Researcher: The target is the DUF7079 domain-containing protein from Leptonema illini.

Target sequence: MQSPEIERRLPVWEAMSDLFLDTEITEDRYRNIARRVIESGYGKEEVERILWLEVFPVLESNLRNIVGEWAGFSRQWLRKNICISNEASERPAASSVVDEITRCWARVCEFLPEEYR

Starting minibinder: SSYEKYKPIILEGARSGKIGEEQALQLLRVLDRIREAGYELSEEEATSIKLFIRRNETRLIEEAKKQ

Modeller: All structures and binding changes here are computed predictions, not measurements.

Researcher: What does L51F+R55M+N56D do to the binder in the first round?

Modeller: It is predicted to destabilize the complex. Binder Leu51 rests against target Leu63, Ser96, Val97 and Glu100, while binder Arg55 forms a salt bridge with that glutamate. Phenylalanine may crowd the site, and methionine cannot pair charges, but the variant has no reliable pose to confirm this.

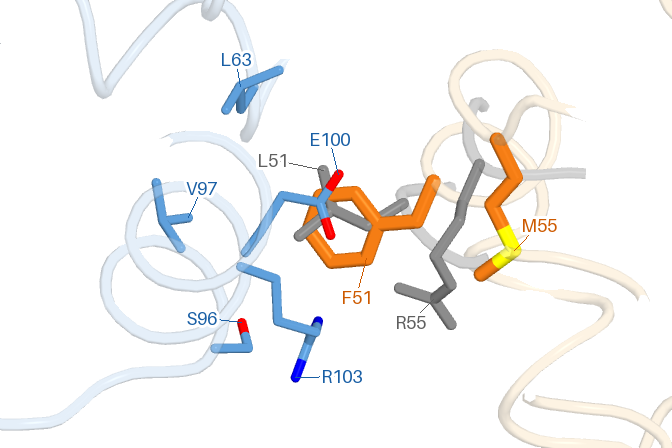
L51F and R55M near target Leu63, Ser96, Val97, Glu100 and Arg103, with old side chains gray, new ones orange and target residues blue. The close-ups each come from a single predicted structure, whose polar contacts are dashed; the text goes by what most predictions agree on, which may be fewer bonds.

Researcher: And L27I+E44Y+K50L?

Modeller: Predicted affinity falls. Binder Lys50 pairs with target Asp22 and hydrogen-bonds to the target backbone at Asn62, Leu63 and Asn65; binder Glu44 pairs with target Arg64. The variant's placement is uncertain, but neither leucine nor tyrosine can supply those charges.

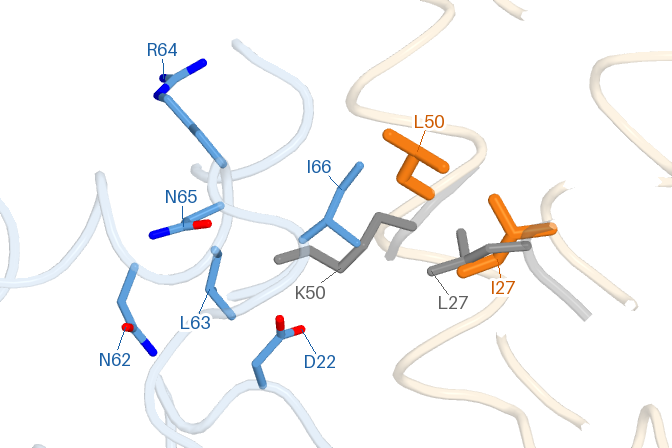
K50L and L27I near target Asp22 and Asn62 through Ile66.

Researcher: What about I19V+R54L+R55T?

Modeller: Predicted affinity falls sharply, and no dependable pose emerges. Binder Arg54 donates hydrogen bonds to the backbone of target Leu19 and Leu21, and both binder arginines pair with target Glu100. Shorter, neutral replacements probably dismantle that network.

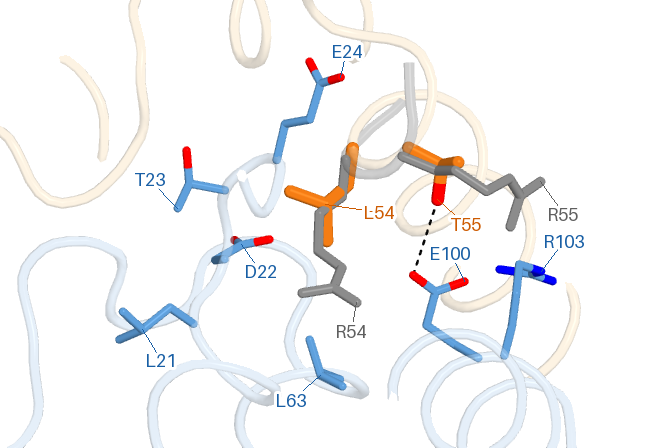
R54L and R55T near target Leu21, Asp22 and Glu100.

Researcher: How does Q26F+R29L+A46I+E57F fare?

Modeller: It is predicted to stabilize the complex and becomes the working design. Binder Ile46 packs against target Ile66, which alanine only grazed. Binder Phe57 loses glutamate's side-chain hydrogen bonds but keeps its backbone bond to target Glu24. Binder positions 26 and 29 make no lasting contact. Added packing and less negative charge beside target Glu24 may help, though neither effect is isolated.

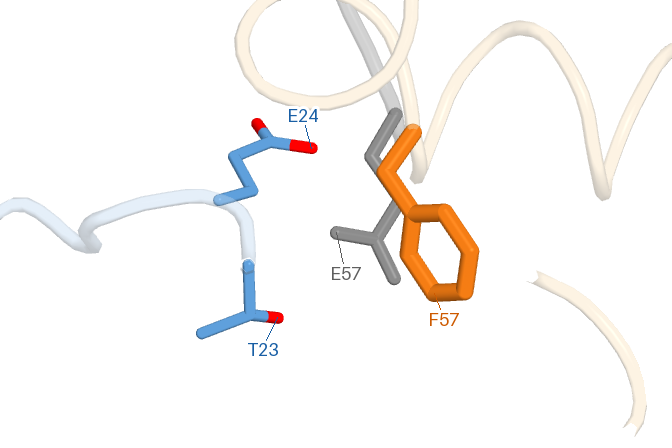
E57F beside target Thr23 and Glu24.

Researcher: On that background, I9F+G17L+T47Q+K50R?

Modeller: Predicted affinity falls steeply. Binder Arg50 keeps the salt bridge to target Asp22, and binder Gln47 bonds to the backbone of target Leu63, but the pose shifts. Binder positions 6, 9 and 10 leave target Ile66, and the binder loop loses its bonds to target Trp70, losses that may outweigh the gains.

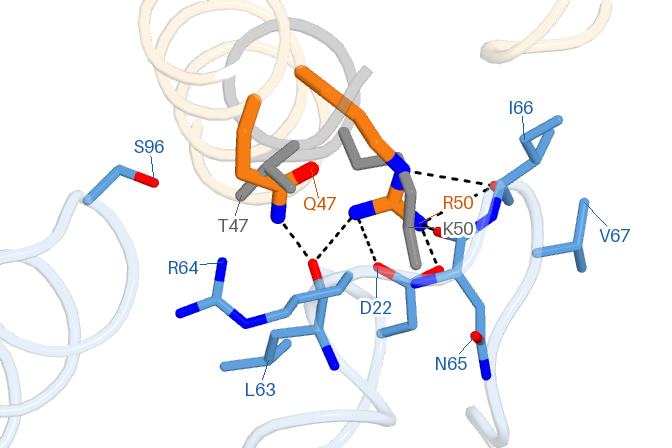
K50R and T47Q near target Asp22, Leu63, Arg64 and Ile66.

Researcher: What happens with R55N+N56H+F57Y?

Modeller: The set is predicted to destabilize the complex. Binder Asn55 offers target Glu100 a neutral hydrogen bond in place of a salt bridge, plausibly a poorer match. Binder Tyr57 loses the backbone bond to target Glu24, which binder His56 only brushes.

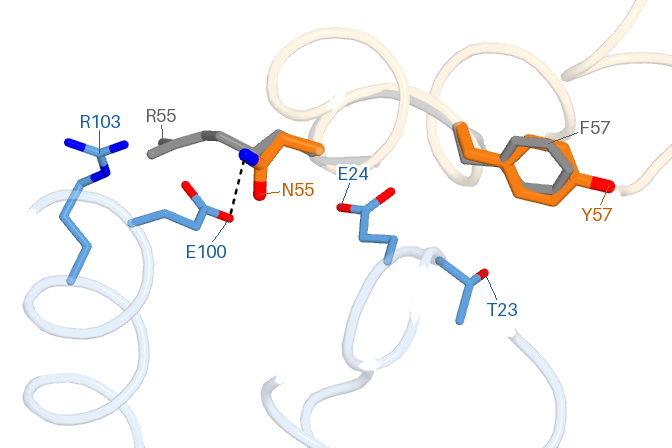
R55N and F57Y near target Thr23, Glu24, Glu100 and Arg103.

Researcher: And I9L+E44Q+L51A+R55Y?

Modeller: Predicted affinity falls a long way. The binder gives up charges that paired with target Arg64 and Glu100, and alanine probably underfills leucine's space beside target Leu63. Without a trustworthy pose, that remains inference.

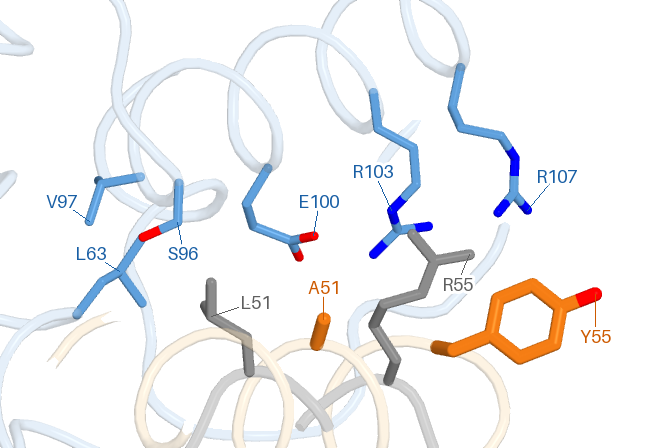
R55Y and L51A near target Leu63, Val97, Glu100 and Arg103.

Researcher: What does L51D+R54K+F57Y give?

Modeller: It is predicted to destabilize the complex greatly, leaving the pose unresolved. Binder Asp51 would put a negative charge against target Leu63 and Glu100. At binder position 54, lysine keeps the charge but may not span the target backbone and Glu100 as arginine's broad guanidinium group does.

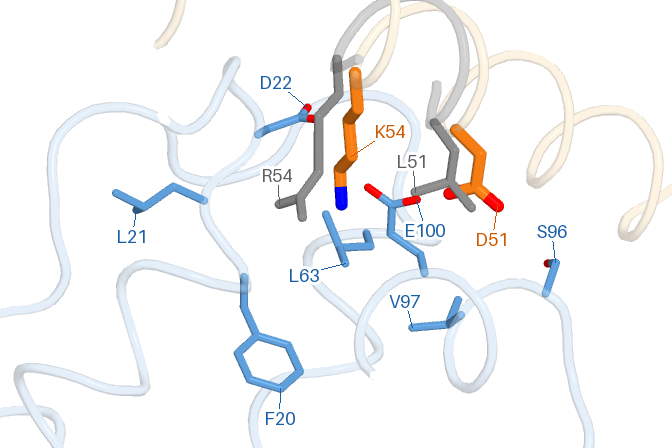
R54K and L51D, laid onto the earlier design's pose, near target Leu21, Leu63 and Glu100.

Researcher: How about Y6M+Q23Y+K50Y+R55K?

Modeller: Predicted affinity falls heavily. Binder Tyr6 had covered target Ile66, and binder Lys50 had paired with target Asp22. A bulky, neutral ring seems ill suited to the lysine's role, although the variant cannot be placed reliably.

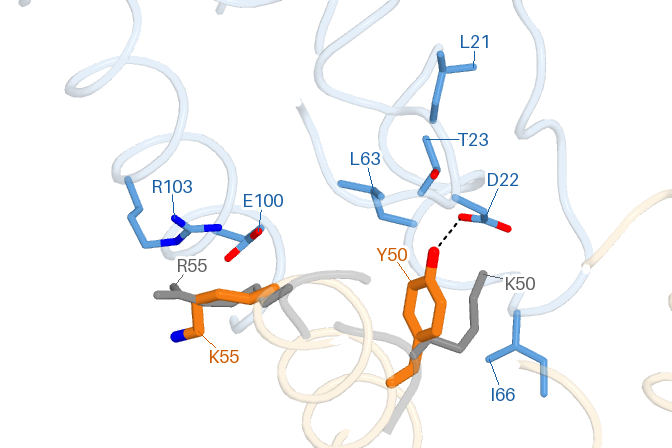
K50Y and R55K near target Asp22, Ile66 and Glu100.

Researcher: What comes of G13V+K18I+S48E?

Modeller: Predicted affinity rises, and all three substitutions join the working design. Binder Val13 packs against target Val67, which glycine scarcely reached, a plausible hydrophobic gain. Binder Ile18 has no stable contact, and binder Glu48 just grazes target Ser96. Target Trp70 loses its bonds to the binder loop's backbone but gains packing from binder Ile19 and Gln23.

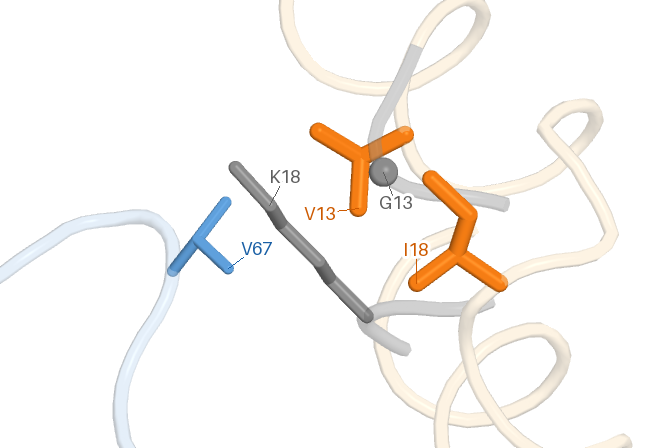
K18I and G13V with target Val67, the old binder laid onto the new pose.

Researcher: From there, Q23I+N56K+F57R?

Modeller: This round is predicted to destabilize the complex severely. Binder Gln23 had lain against target Trp70, with binder positions 56 and 57 near target Glu24. Positive charges there might seem complementary, but no credible pose results, and the old contacts leave the loss unexplained.

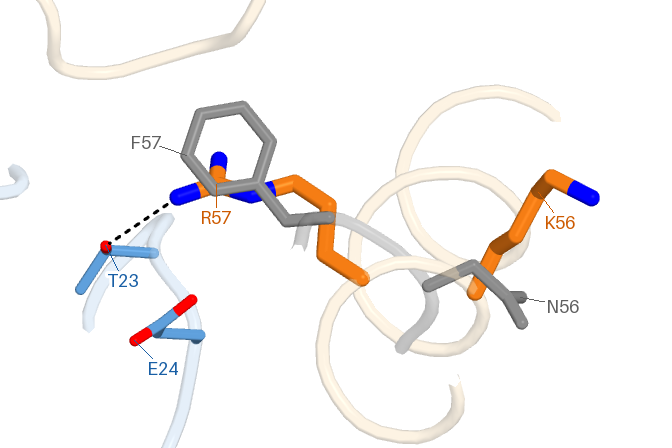
F57R and N56K beside target Thr23 and Glu24.

Researcher: And I10L+E22A+R54K?

Modeller: Predicted affinity falls sharply. Binder Lys54 bonds to the backbone of target Thr23, losing arginine's links to target Leu19, Leu21 and Glu100. Binder Leu10 loses isoleucine's packing against target Ile66. Side-chain shape apparently matters even when charge or hydrophobicity is preserved.

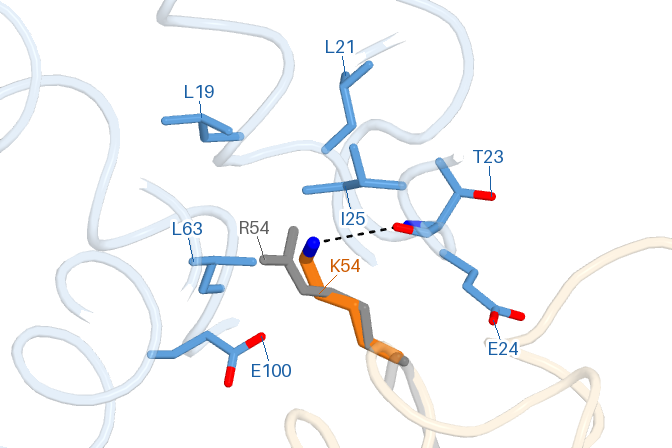
R54K near target Leu19, Leu21, Thr23 and Glu100.

Researcher: What is the effect of Y6H+F26M+F57E?

Modeller: Together they are predicted to destabilize the complex strongly. Binder His6 and Met26 lose their predecessors' packing against target Ile66 and Asp22, respectively. Binder Glu57 regains its original hydrogen bonds but sits near the like charge of target Glu24, which may offset them.

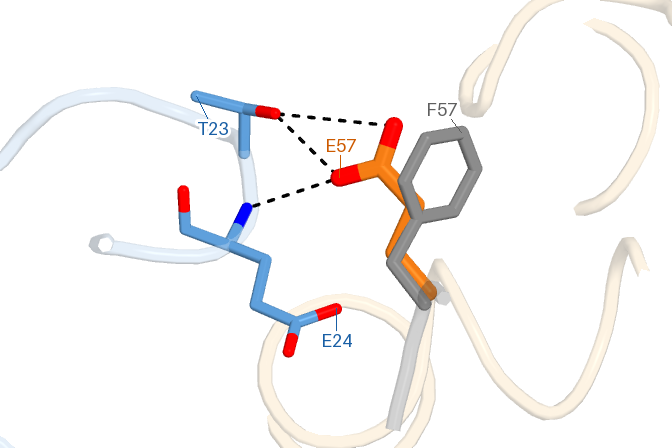
F57E beside target Thr23 and Glu24.

Researcher: What about A24K+R33Y+L41P?

Modeller: Predicted affinity rises, making this the working design. None of these positions holds a steady target contact before or after. Elsewhere, binder Gln23 bonds to the backbone of target Gly68, and binder Phe26 and Glu48 settle against target Trp70 and Ser96, respectively, while binder Ile19 and Arg54 lose some packing. The effect may be indirect; the contacts do not reveal its cause.

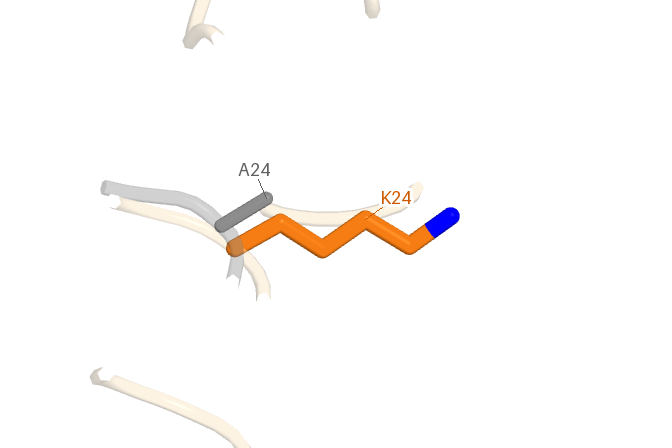
A24K, with no target residue close enough to be drawn.

Researcher: How does T47I+R55K+F57H compare?

Modeller: Predicted affinity falls. The new side chains keep their predecessors' contacts, including the salt bridge to target Glu100, so there is no clear local explanation. The cost may lie elsewhere, as binder Gln23 loses target Gly68 and binder Phe26 loses target Trp70.

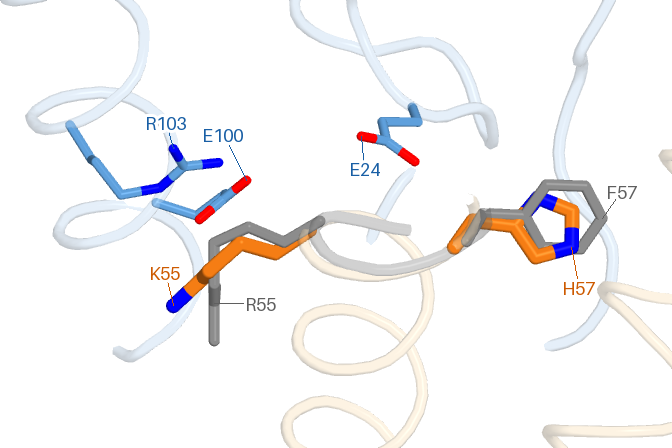
R55K and F57H near target Glu24, Glu100 and Arg103.

Researcher: And L27D+E44R+I46V+K50S?

Modeller: That combination is predicted to destabilize the complex greatly. Its pose is uncertain, but binder Asp27 would bring charge to hydrophobic target Val67, binder Arg44 could repel target Arg64, and binder Ser50 cannot form the salt bridge to target Asp22.

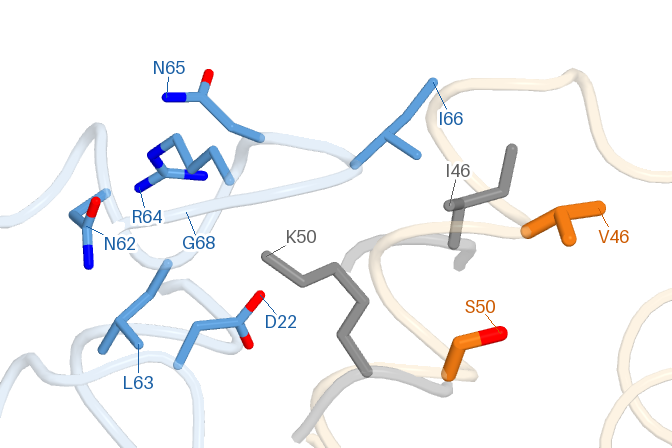
K50S and I46V near target Asp22, Leu63, Asn65 and Ile66.

Researcher: What does I10K+E22R+R55Y do?

Modeller: Predicted affinity falls steeply. Binder Tyr55 lies against target Glu100, Arg103 and Cys104 but forms no salt bridge, and binder Lys10 drops the contact with target Ile66. The ring's packing seemingly cannot make up for the combined losses.

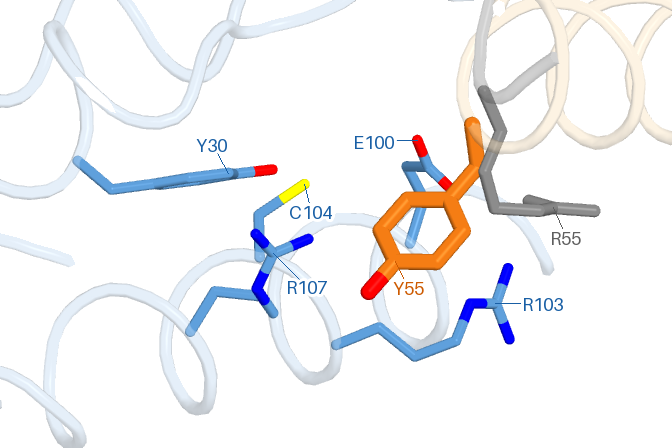
R55Y near target Glu100, Arg103 and Cys104.

Researcher: How about E22R+L27F+E44A+L51H?

Modeller: There is a large fall in predicted affinity. Binder Arg22 gains a salt bridge to target Glu24, and binder Phe27 reaches target Asp22 and Trp70. However, binder Ala44 loses target Arg64 and Ser96, and binder His51, though bonded to that serine, no longer touches target Leu63. Those losses may count for more.

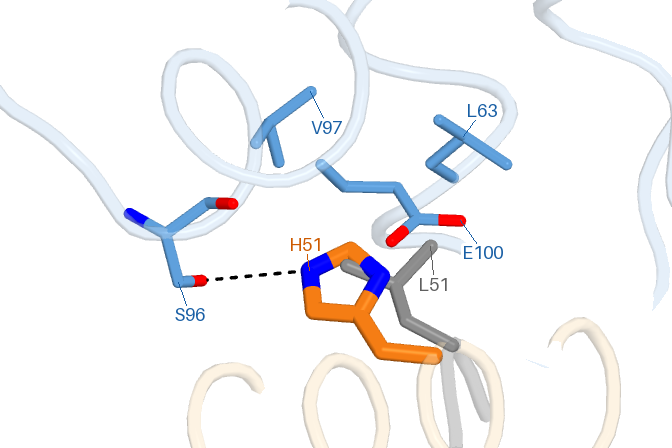
L51H near target Leu63, Ser96, Val97 and Glu100.

Researcher: And Q23N+L27Q+K50R?

Modeller: It is predicted to destabilize the complex strongly. Binder Asn23 bonds to target Trp70 instead of Gly68, and binder Gln27 leaves target Val67. Binder Arg50 retains target Asp22, but binder Tyr6 and Ile10 lose target Ile66, as in the other round containing K50R. Arginine may be too bulky here.

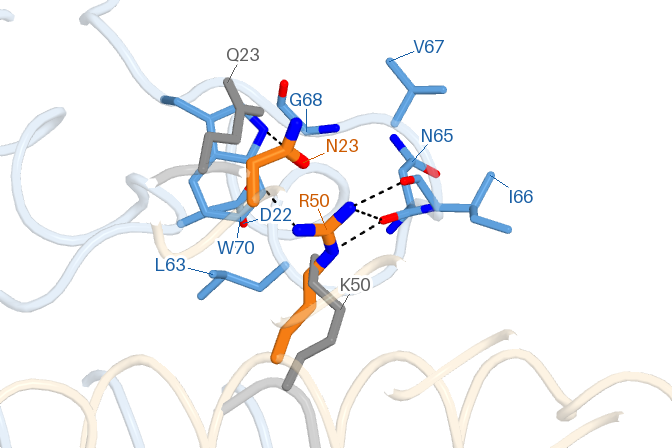
K50R and Q23N near target Asp22, Ile66, Gly68 and Trp70.

Researcher: Which design comes out best overall?

Modeller: The one combining Q26F+R29L+A46I+E57F, G13V+K18I+S48E and A24K+R33Y+L41P. Its predicted affinity is far above the starting design's, and its interface is modelled with confidence.

Final sequence: SSYEKYKPIILEVARSGIIGEEQKLFLLLVLDYIREAGYEPSEEEITEIKLFIRRNFTRLIEEAKKQ

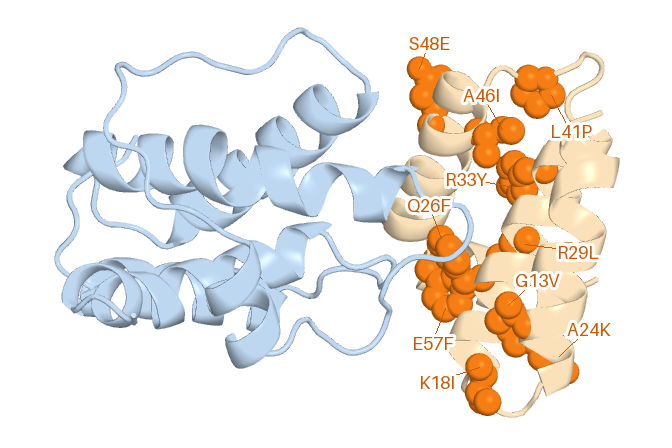
The whole final complex, with the target pale blue, the binder pale orange and side chains that differ from the start as orange spheres.

Researcher: What does this target want from a binder?

Modeller: The substitutions come in groups, so individual preferences are inferred. The predictions favor lysine at binder position 50, joining target Asp22 to the nearby backbone, and arginine at binder position 54, linking target Glu100 with the Leu19 and Leu21 backbone. Between them, binder Leu51 supplies a medium-sized hydrophobic side chain for target Leu63 and Val97. Binder Glu44 and Arg55 add salt bridges to target Arg64 and Glu100.

Around this core, the predictions favor hydrophobic cover: binder Tyr6 and Ile10 on target Ile66, and binder Val13 and Leu27 on target Val67. Binder Gln23 and aromatic Phe26 meet target Trp70, while uncharged binder Phe57 and Thr58 meet target Glu24.

They disfavor sets that remove the core charges, swap lysine and arginine there, resize binder Leu51, or put polar side chains on the hydrophobic contacts. Every predicted gain leaves binder Glu44, Lys50, Leu51, Arg54 and Arg55 in place and changes positions around or away from them.